Mutating an antibody Fv against an Acidaminococcus DUF2922 protein

The target was a DUF2922 domain-containing protein from Acidaminococcus: MYNKNHNLDIMFKDGYKNSRTVRIPCPKETLTAEAVTAAAQEIINLGTLLTDKNYPLVSMTSAKVKLVTDILDK

The starting Fv was: VH: EVQLVQSGAEVKKPGESLKISCKGSGYGFSFHYIGWVRQMPGKGLEWMGVIFPLNSGTRYSPSFQGQVTISADKSISTAYLQWSSLKASDTAMYYCARTYYFRYGGRYNYLMDVWGKGTTVTVSS VL: QSVLTQPPSASGTPGQRVTISCSGSSSNIGSNFVYWYQQLPGTAPKLFIYRDRPADSGVPDRFSGSKSGTSASLAISGLRSEDEADYYCAATDSSSNSLVFGTGTKVTVL

Predicted starting complex, target first:
Amino acid sequence: MYNKNHNLDIMFKDGYKNSRTVRIPCPKETLTAEAVTAAAQEIINLGTLLTDKNYPLVSMTSAKVKLVTDILDK
Amino acid sequence: EVQLVQSGAEVKKPGESLKISCKGSGYGFSFHYIGWVRQMPGKGLEWMGVIFPLNSGTRYSPSFQGQVTISADKSISTAYLQWSSLKASDTAMYYCARTYYFRYGGRYNYLMDVWGKGTTVTVSS
Amino acid sequence: QSVLTQPPSASGTPGQRVTISCSGSSSNIGSNFVYWYQQLPGTAPKLFIYRDRPADSGVPDRFSGSKSGTSASLAISGLRSEDEADYYCAATDSSSNSLVFGTGTKVTVL
Repeated sequence: MYNKNHNLDIMFKDGYKNSRTVRIPCPKETLTAEAVTAAAQEIINLGTLLTDKNYPLVSMTSAKVKLVTDILDK
Repeated sequence: EVQLVQSGAEVKKPGESLKISCKGSGYGFSFHYIGWVRQMPGKGLEWMGVIFPLNSGTRYSPSFQGQVTISADKSISTAYLQWSSLKASDTAMYYCARTYYFRYGGRYNYLMDVWGKGTTVTVSS
Repeated sequence: QSVLTQPPSASGTPGQRVTISCSGSSSNIGSNFVYWYQQLPGTAPKLFIYRDRPADSGVPDRFSGSKSGTSASLAISGLRSEDEADYYCAATDSSSNSLVFGTGTKVTVL
């Protein structure tokens, strides 16, 4: 089961404390800290996503599930 | 705050076993690597290996493969370094450090950012 | 097994610039990022430099790093008495897939 109205926002840092957020729409309803950490490590291991200062991601700093409502959609 | 608290100093004799600990707090312990570093008296730093506590995946420096065991108990946020039979040459300071393991340009990198204060191990007759 | 080579010591007077070399190979410094650690007497190492400059805002900007080919350098501008410590370079070695440290350099402030 998936939360269609939510996004999972994972914030990462580089080695200089700059950050980048990766957004994953429709996260699983049974999301665990273990699953998020495994996904975050896979994102780090891709090695192609960079901060806006062009440095590689080295660590997840937070992960938050946020409600998303399209103000124009009924 | 992020802290790594290491177990107290040890005085042992050759042939004895030993397990020293490193307890992390202030962060998601299971979800970050822990590395171990040896520093013999008056000598430099030597990387021993790392563990990922979530799955207990380990990687050893070639110099330490088969010489020590790195383990973790994620339920109590603790990593361990263990010898089955100590030698006098194991006399050293042992540090644990939180380690980022990441990829860039097709290459993997280690970055140790937070260090414990160390555990002194003395092995003598 | 791989180790990075550093001079055993370096010295300067307050205000001077001191540099510390770190020599490696194509499988470590030549391919991968270089880190520098400061170890004050009787304390644990602290990460000072990631690649070319301080990783942490608590580390003075007068510390900087560089590399060329298979060698790296740490520079300390405006040397101060609190900079008296041991300094270690480090890099991942791709052939052993391990982190390797330099032999260490003791910096003395005269």

The site took in a helical face of the target from A33 to L46, strand residues including K13, V58, S59 and M60, and loop residues including G15, Y16, L50, Y55 and P56. Binder residues are marked HC (heavy chain) or LC (light chain), unmarked residues belong to the target, and numbering is sequential along each chain. All structures were predicted, and the binding outcomes were computed from them rather than measured.

1. The first variant changed F to Q at HC position 102, in CDR-H3, where the ring lay against target P56 and V58. This was expected to reduce affinity sharply relative to the starting design. No reliable binding pose emerged, but a polar amide was probably a poor partner for those nonpolar side chains.

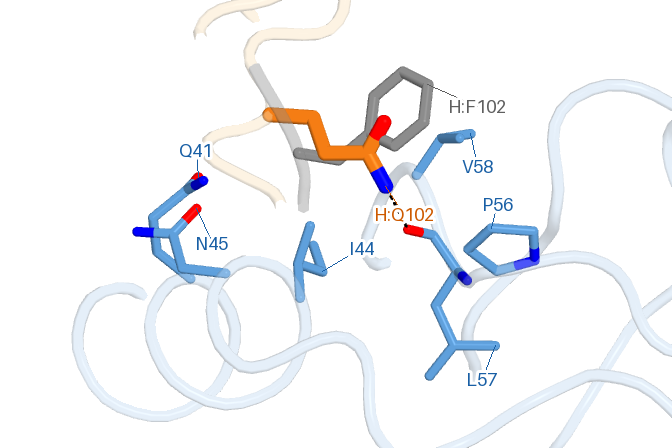
F to Q at HC position 102, with the old side chain gray, the new one orange and target residues, including I44, P56 and V58, blue. Here and below, any dashes link polar atoms that lie close in one sampled model; the text counts only contacts that most of the models share.

2. The same contact with target P56 and V58 was altered by F to E at HC position 102. Predicted affinity fell, and the placement of the Fv was uncertain. Losing the ring and bringing a charge to a hydrophobic patch could both have contributed.

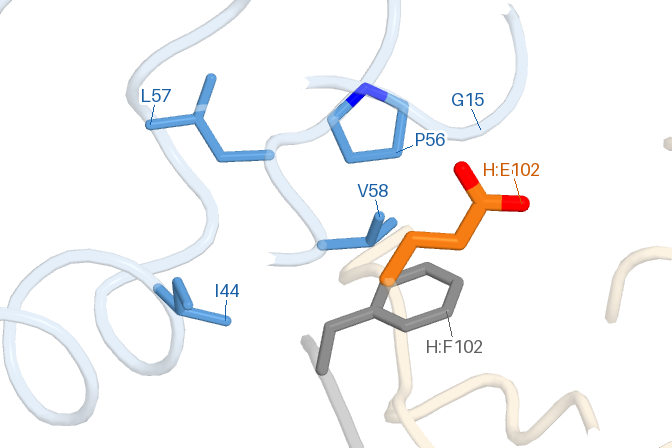
F to E at HC position 102, overlaid on the earlier design's pose, near target I44, P56 and V58.

3. Next came Y to F at LC position 50, a framework residue that rested on target G15 and Y16 and made a backbone hydrogen bond with Y16. The mutation was expected to reduce affinity. The complex could not be modelled with confidence, so although the hydroxyl seemed to matter, its role was unclear.

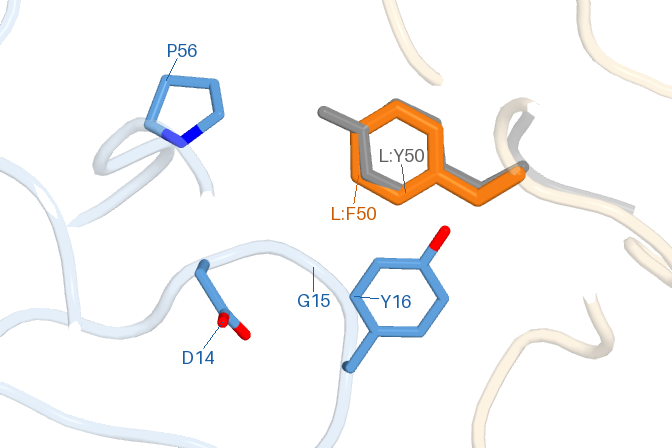
Y to F at LC position 50, beside target D14, G15, Y16 and P56.

4. In CDR-L2, D to S at LC position 56 replaced a residue with no consistent target contact. Expected affinity was essentially unchanged. Serine found no lasting partner either, suggesting that the position contributed little, and the mutation was not kept.

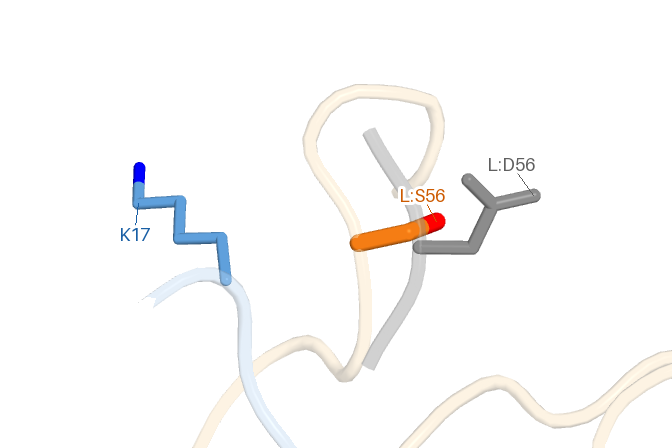
D to S at LC position 56, with target K17.

5. This variant combined Y to R at LC position 50 with R to G at LC position 53. The tyrosine had contacted target G15 and Y16, while the arginine lay along Y16 and Y55 and hydrogen-bonded to the latter. Together they were expected to reduce affinity. No dependable pose was found; support for the two target tyrosines may have been lost, but neither mutation could be blamed alone.

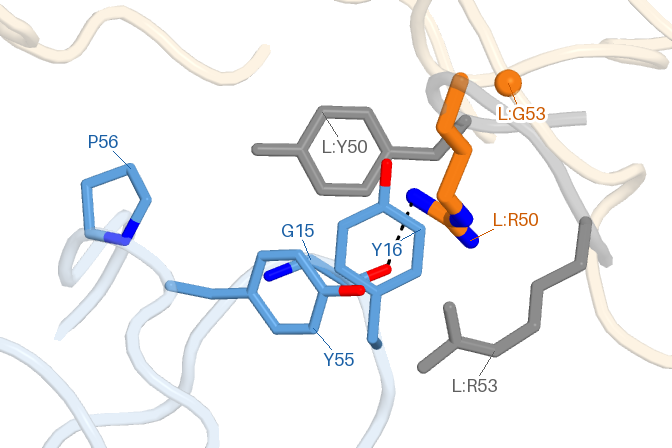
Y to R at LC position 50 and R to G at LC position 53, near target G15, Y16, Y55 and P56.

6. Two CDR-H3 aromatics changed together, Y to W at HC position 100 and Y to F at HC position 104. HC Y100 had hydrogen-bonded to target K13 and touched V58 and S59, and HC Y104 had leaned on L50 and P56. The pair lowered predicted affinity and left the binding geometry unresolved. The bulkier indole or the loss of either hydroxyl might have been responsible.

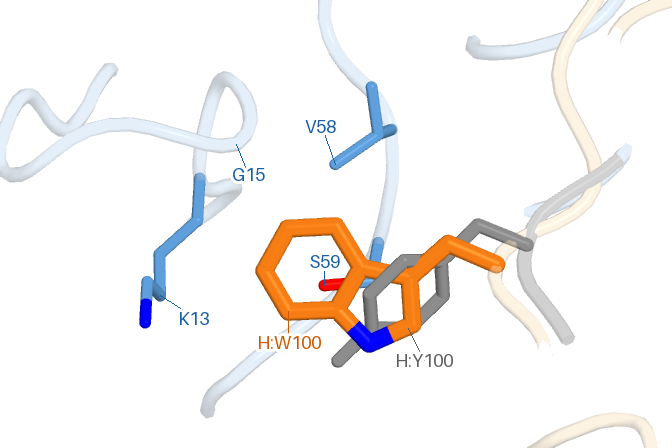
Y to W at HC position 100, near target K13, V58 and S59.

7. With F to L at HC position 102, an aliphatic side chain replaced the ring over target P56 and V58. A large loss of affinity was predicted, with no trustworthy pose. Hydrophobicity alone was apparently insufficient, perhaps because leucine lacked the reach and flat face that let an aromatic ring stack on proline.

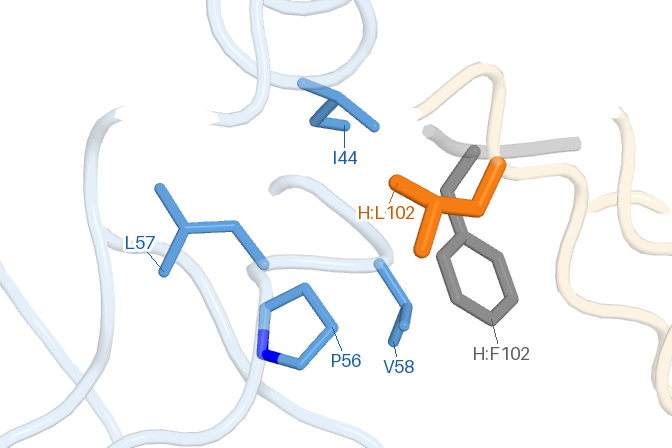
F to L at HC position 102, with target I44, P56, L57 and V58.

8. The mutation Y to K at HC position 104 removed the ring that met target L50 and P56. It was expected to reduce affinity greatly. The Fv could not be placed reliably, but a flexible, charged side chain plausibly covered this nonpolar surface poorly.

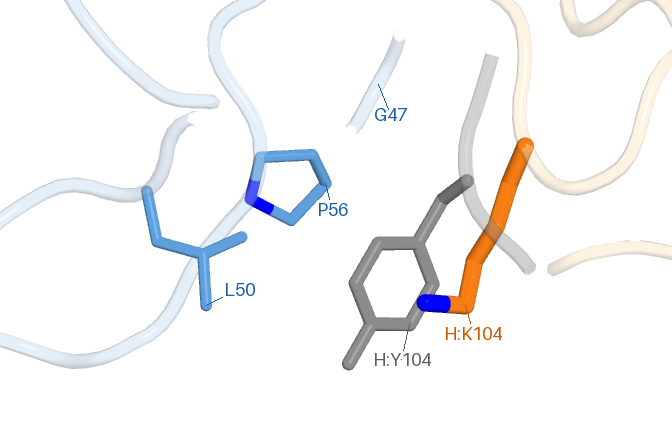
Y to K at HC position 104, near target G47, L50 and P56.

9. Another variant carried R to K at LC position 53, where arginine touched target Y16 and Y55 and hydrogen-bonded to Y55. Predicted affinity stayed about level. Lysine reproduced those contacts, so either long, basic side chain seemed adequate, and the current lead kept its arginine.

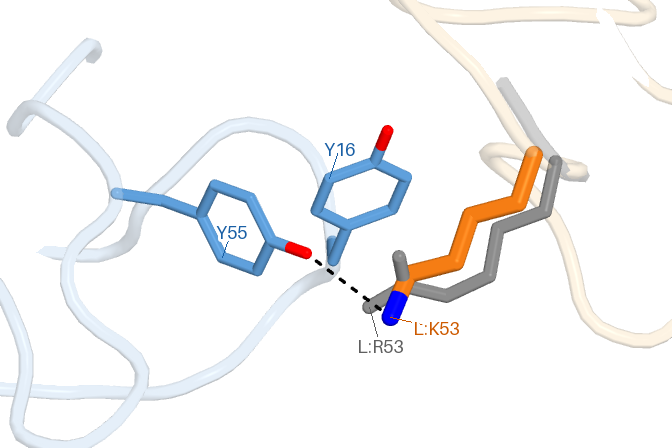
R to K at LC position 53, beside target Y16 and Y55.

10. The ring against target P56 and V58 was exchanged for another by F to H at HC position 102. Expected affinity dropped steeply, and no convincing pose was obtained. Histidine offered a smaller, more polar ring; taken with glutamine, glutamate and leucine, it suggested that this patch preferred a side chain both aromatic and hydrophobic.

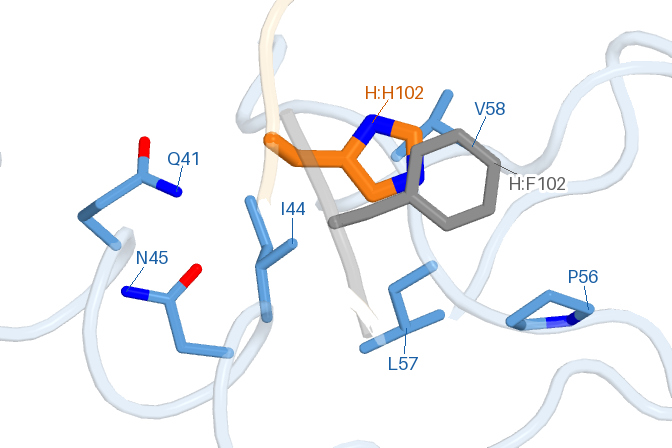
F to H at HC position 102, with target residues including Q41, I44, P56 and V58.

11. This variant paired H to N at HC position 32 with A to S at LC position 55. The CDR-H1 histidine had hydrogen-bonded to target S59, and the CDR-L2 alanine had only grazed G15 and Y16. The combination was expected to enhance affinity and became the current lead. HC N32 just brushed S59, whereas LC S55 settled against Y16. LC D52 also gained a backbone hydrogen bond to Y16, and HC Y108 reached N45. A closer fit around Y16 may have helped, though neither mutation was tested alone.

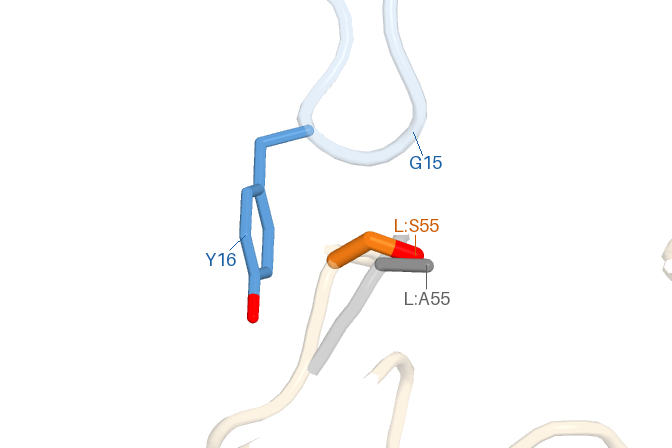
A to S at LC position 55, beside target G15 and Y16.

12. On that background came F to M at HC position 31, whose ring then touched target A33, T37 and M60. Predicted affinity rose, and the mutation was carried forward. Methionine kept the T37 and M60 contacts, HC F52 traded T37 for Q41, and HC L54 picked up A38. The more flexible side chain possibly let neighbouring residues sit better on the helix.

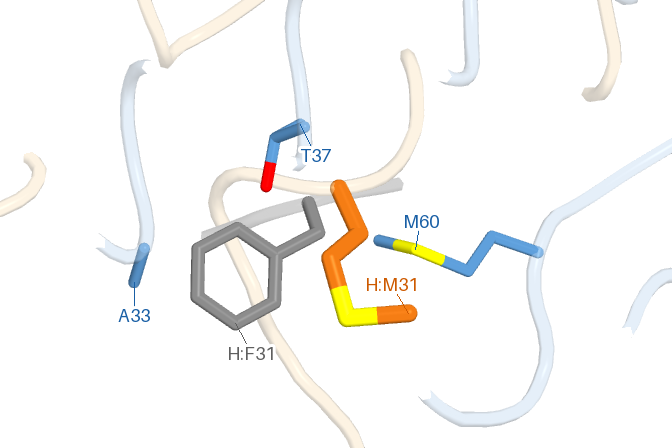
F to M at HC position 31, near target A33, T37 and M60.

13. The mutation D to Y at LC position 52 replaced a residue that held target Y16 through side-chain and backbone hydrogen bonds. It was expected to reduce affinity against the current lead. The new tyrosine only skimmed Y16, LC S55 lost its contact there, and HC F52 and HC L54 parted from Q41 and A38, respectively. The lost hydrogen bonds were a likely cause.

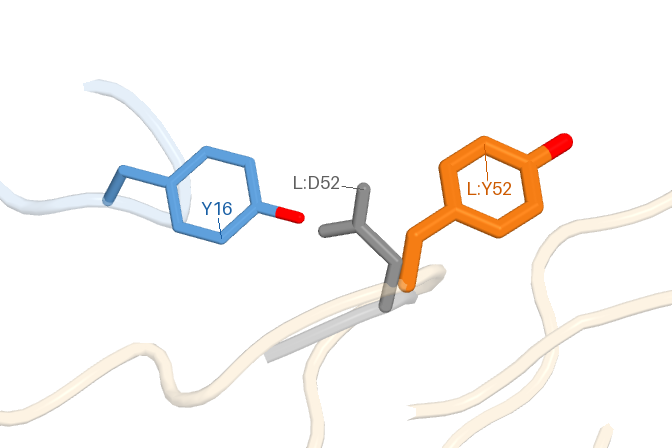
D to Y at LC position 52, with target Y16.

14. Next, Y to S at LC position 50 accompanied S to T at LC position 55. Both old residues had contacted target Y16, and the tyrosine also covered G15. Computed affinity was far lower. LC S50 retained the Y16 contact and backbone hydrogen bond but lost G15, and LC T55 had no stable partner. Although LC D56 now reached K17, HC M31 lost M60, HC F52 lost Q41 and HC L54 lost A38. Either mutation might have shifted how the Fv sat.

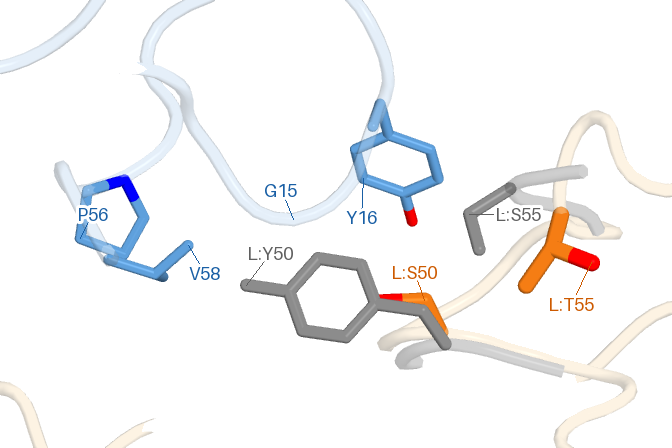
Y to S at LC position 50 and S to T at LC position 55, near target G15, Y16, P56 and V58.

15. The mutation Y to F at LC position 50 recurred, now in the current lead, where tyrosine still engaged target G15 and Y16. This time it was expected to reduce affinity severely. Phenylalanine preserved the local contacts, including the backbone hydrogen bond, yet the HC contacts with M60, Q41 and A38 lost in the previous variant disappeared again. The local contacts did not explain why the hydroxyl mattered.

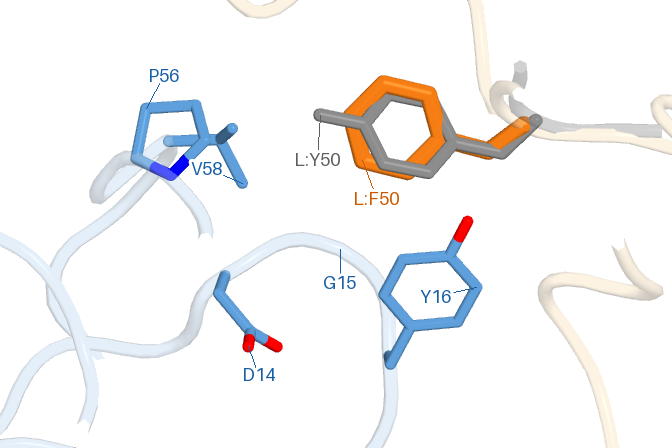
Y to F at LC position 50, with target D14, G15, Y16, P56 and V58.

16. In CDR-H2, L to N at HC position 54 changed a side chain lying across target E34, T37 and A38. The variant was expected to enhance affinity and took over as the current lead. Asparagine stayed against E34 and T37 and hydrogen-bonded to the E34 backbone. Framework residue HC K74 formed a salt bridge with E34, and HC F52 regained T37 as HC M31 let go of it. An amide probably suited this partly polar stretch of helix better than leucine.

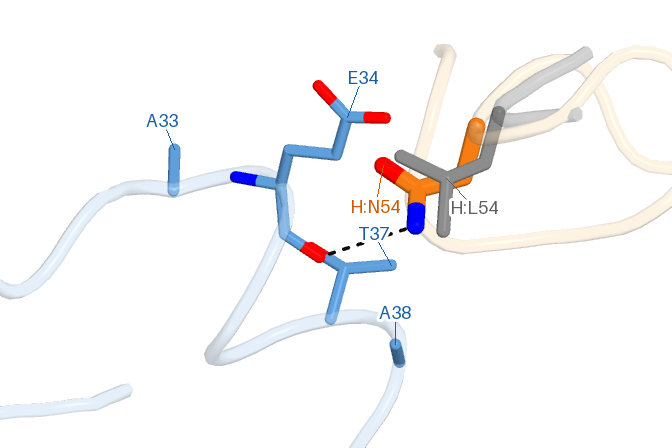
L to N at HC position 54, near target A33, E34, T37 and A38.

The best design overall carried HC M31, HC N32, HC N54 and LC S55: VH: EVQLVQSGAEVKKPGESLKISCKGSGYGFSMNYIGWVRQMPGKGLEWMGVIFPNNSGTRYSPSFQGQVTISADKSISTAYLQWSSLKASDTAMYYCARTYYFRYGGRYNYLMDVWGKGTTVTVSS VL: QSVLTQPPSASGTPGQRVTISCSGSSSNIGSNFVYWYQQLPGTAPKLFIYRDRPSDSGVPDRFSGSKSGTSASLAISGLRSEDEADYYCAATDSSSNSLVFGTGTKVTVL

Its predicted affinity was far above that of the starting Fv. The interface was modelled with confidence, and in it HC N32 hydrogen-bonded to target S59.

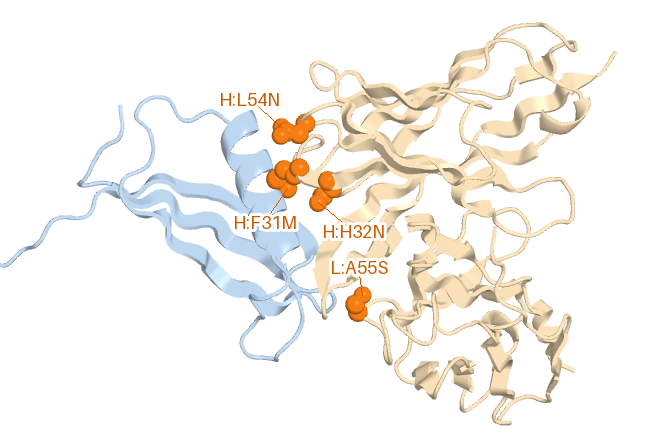
The final complex, with the target pale blue, the binder pale orange and side chains that differ from the start as orange spheres.

The predictions favored an aromatic CDR-H3 over the target's nonpolar patch, with phenylalanine at HC 102 on P56 and V58 and tyrosine at HC 104 on L50 and P56. Polar, charged or aliphatic replacements at HC 102 were disfavored, as was lysine at HC 104. HC Y100 held K13, though it was only changed as part of a pair.

Around target Y16 and Y55, the predictions favored tyrosine at LC 50, where even removing the hydroxyl was costly, a hydrogen-bonding aspartate over a bulky tyrosine at LC 52, and either arginine or lysine at LC 53. The predicted gains came from outside CDR-H3: a flexible, hydrophobic methionine at HC 31 against M60, an amide at HC 54 that could bond to the helix backbone, and the small polar pair of HC N32 and LC S55 taken together.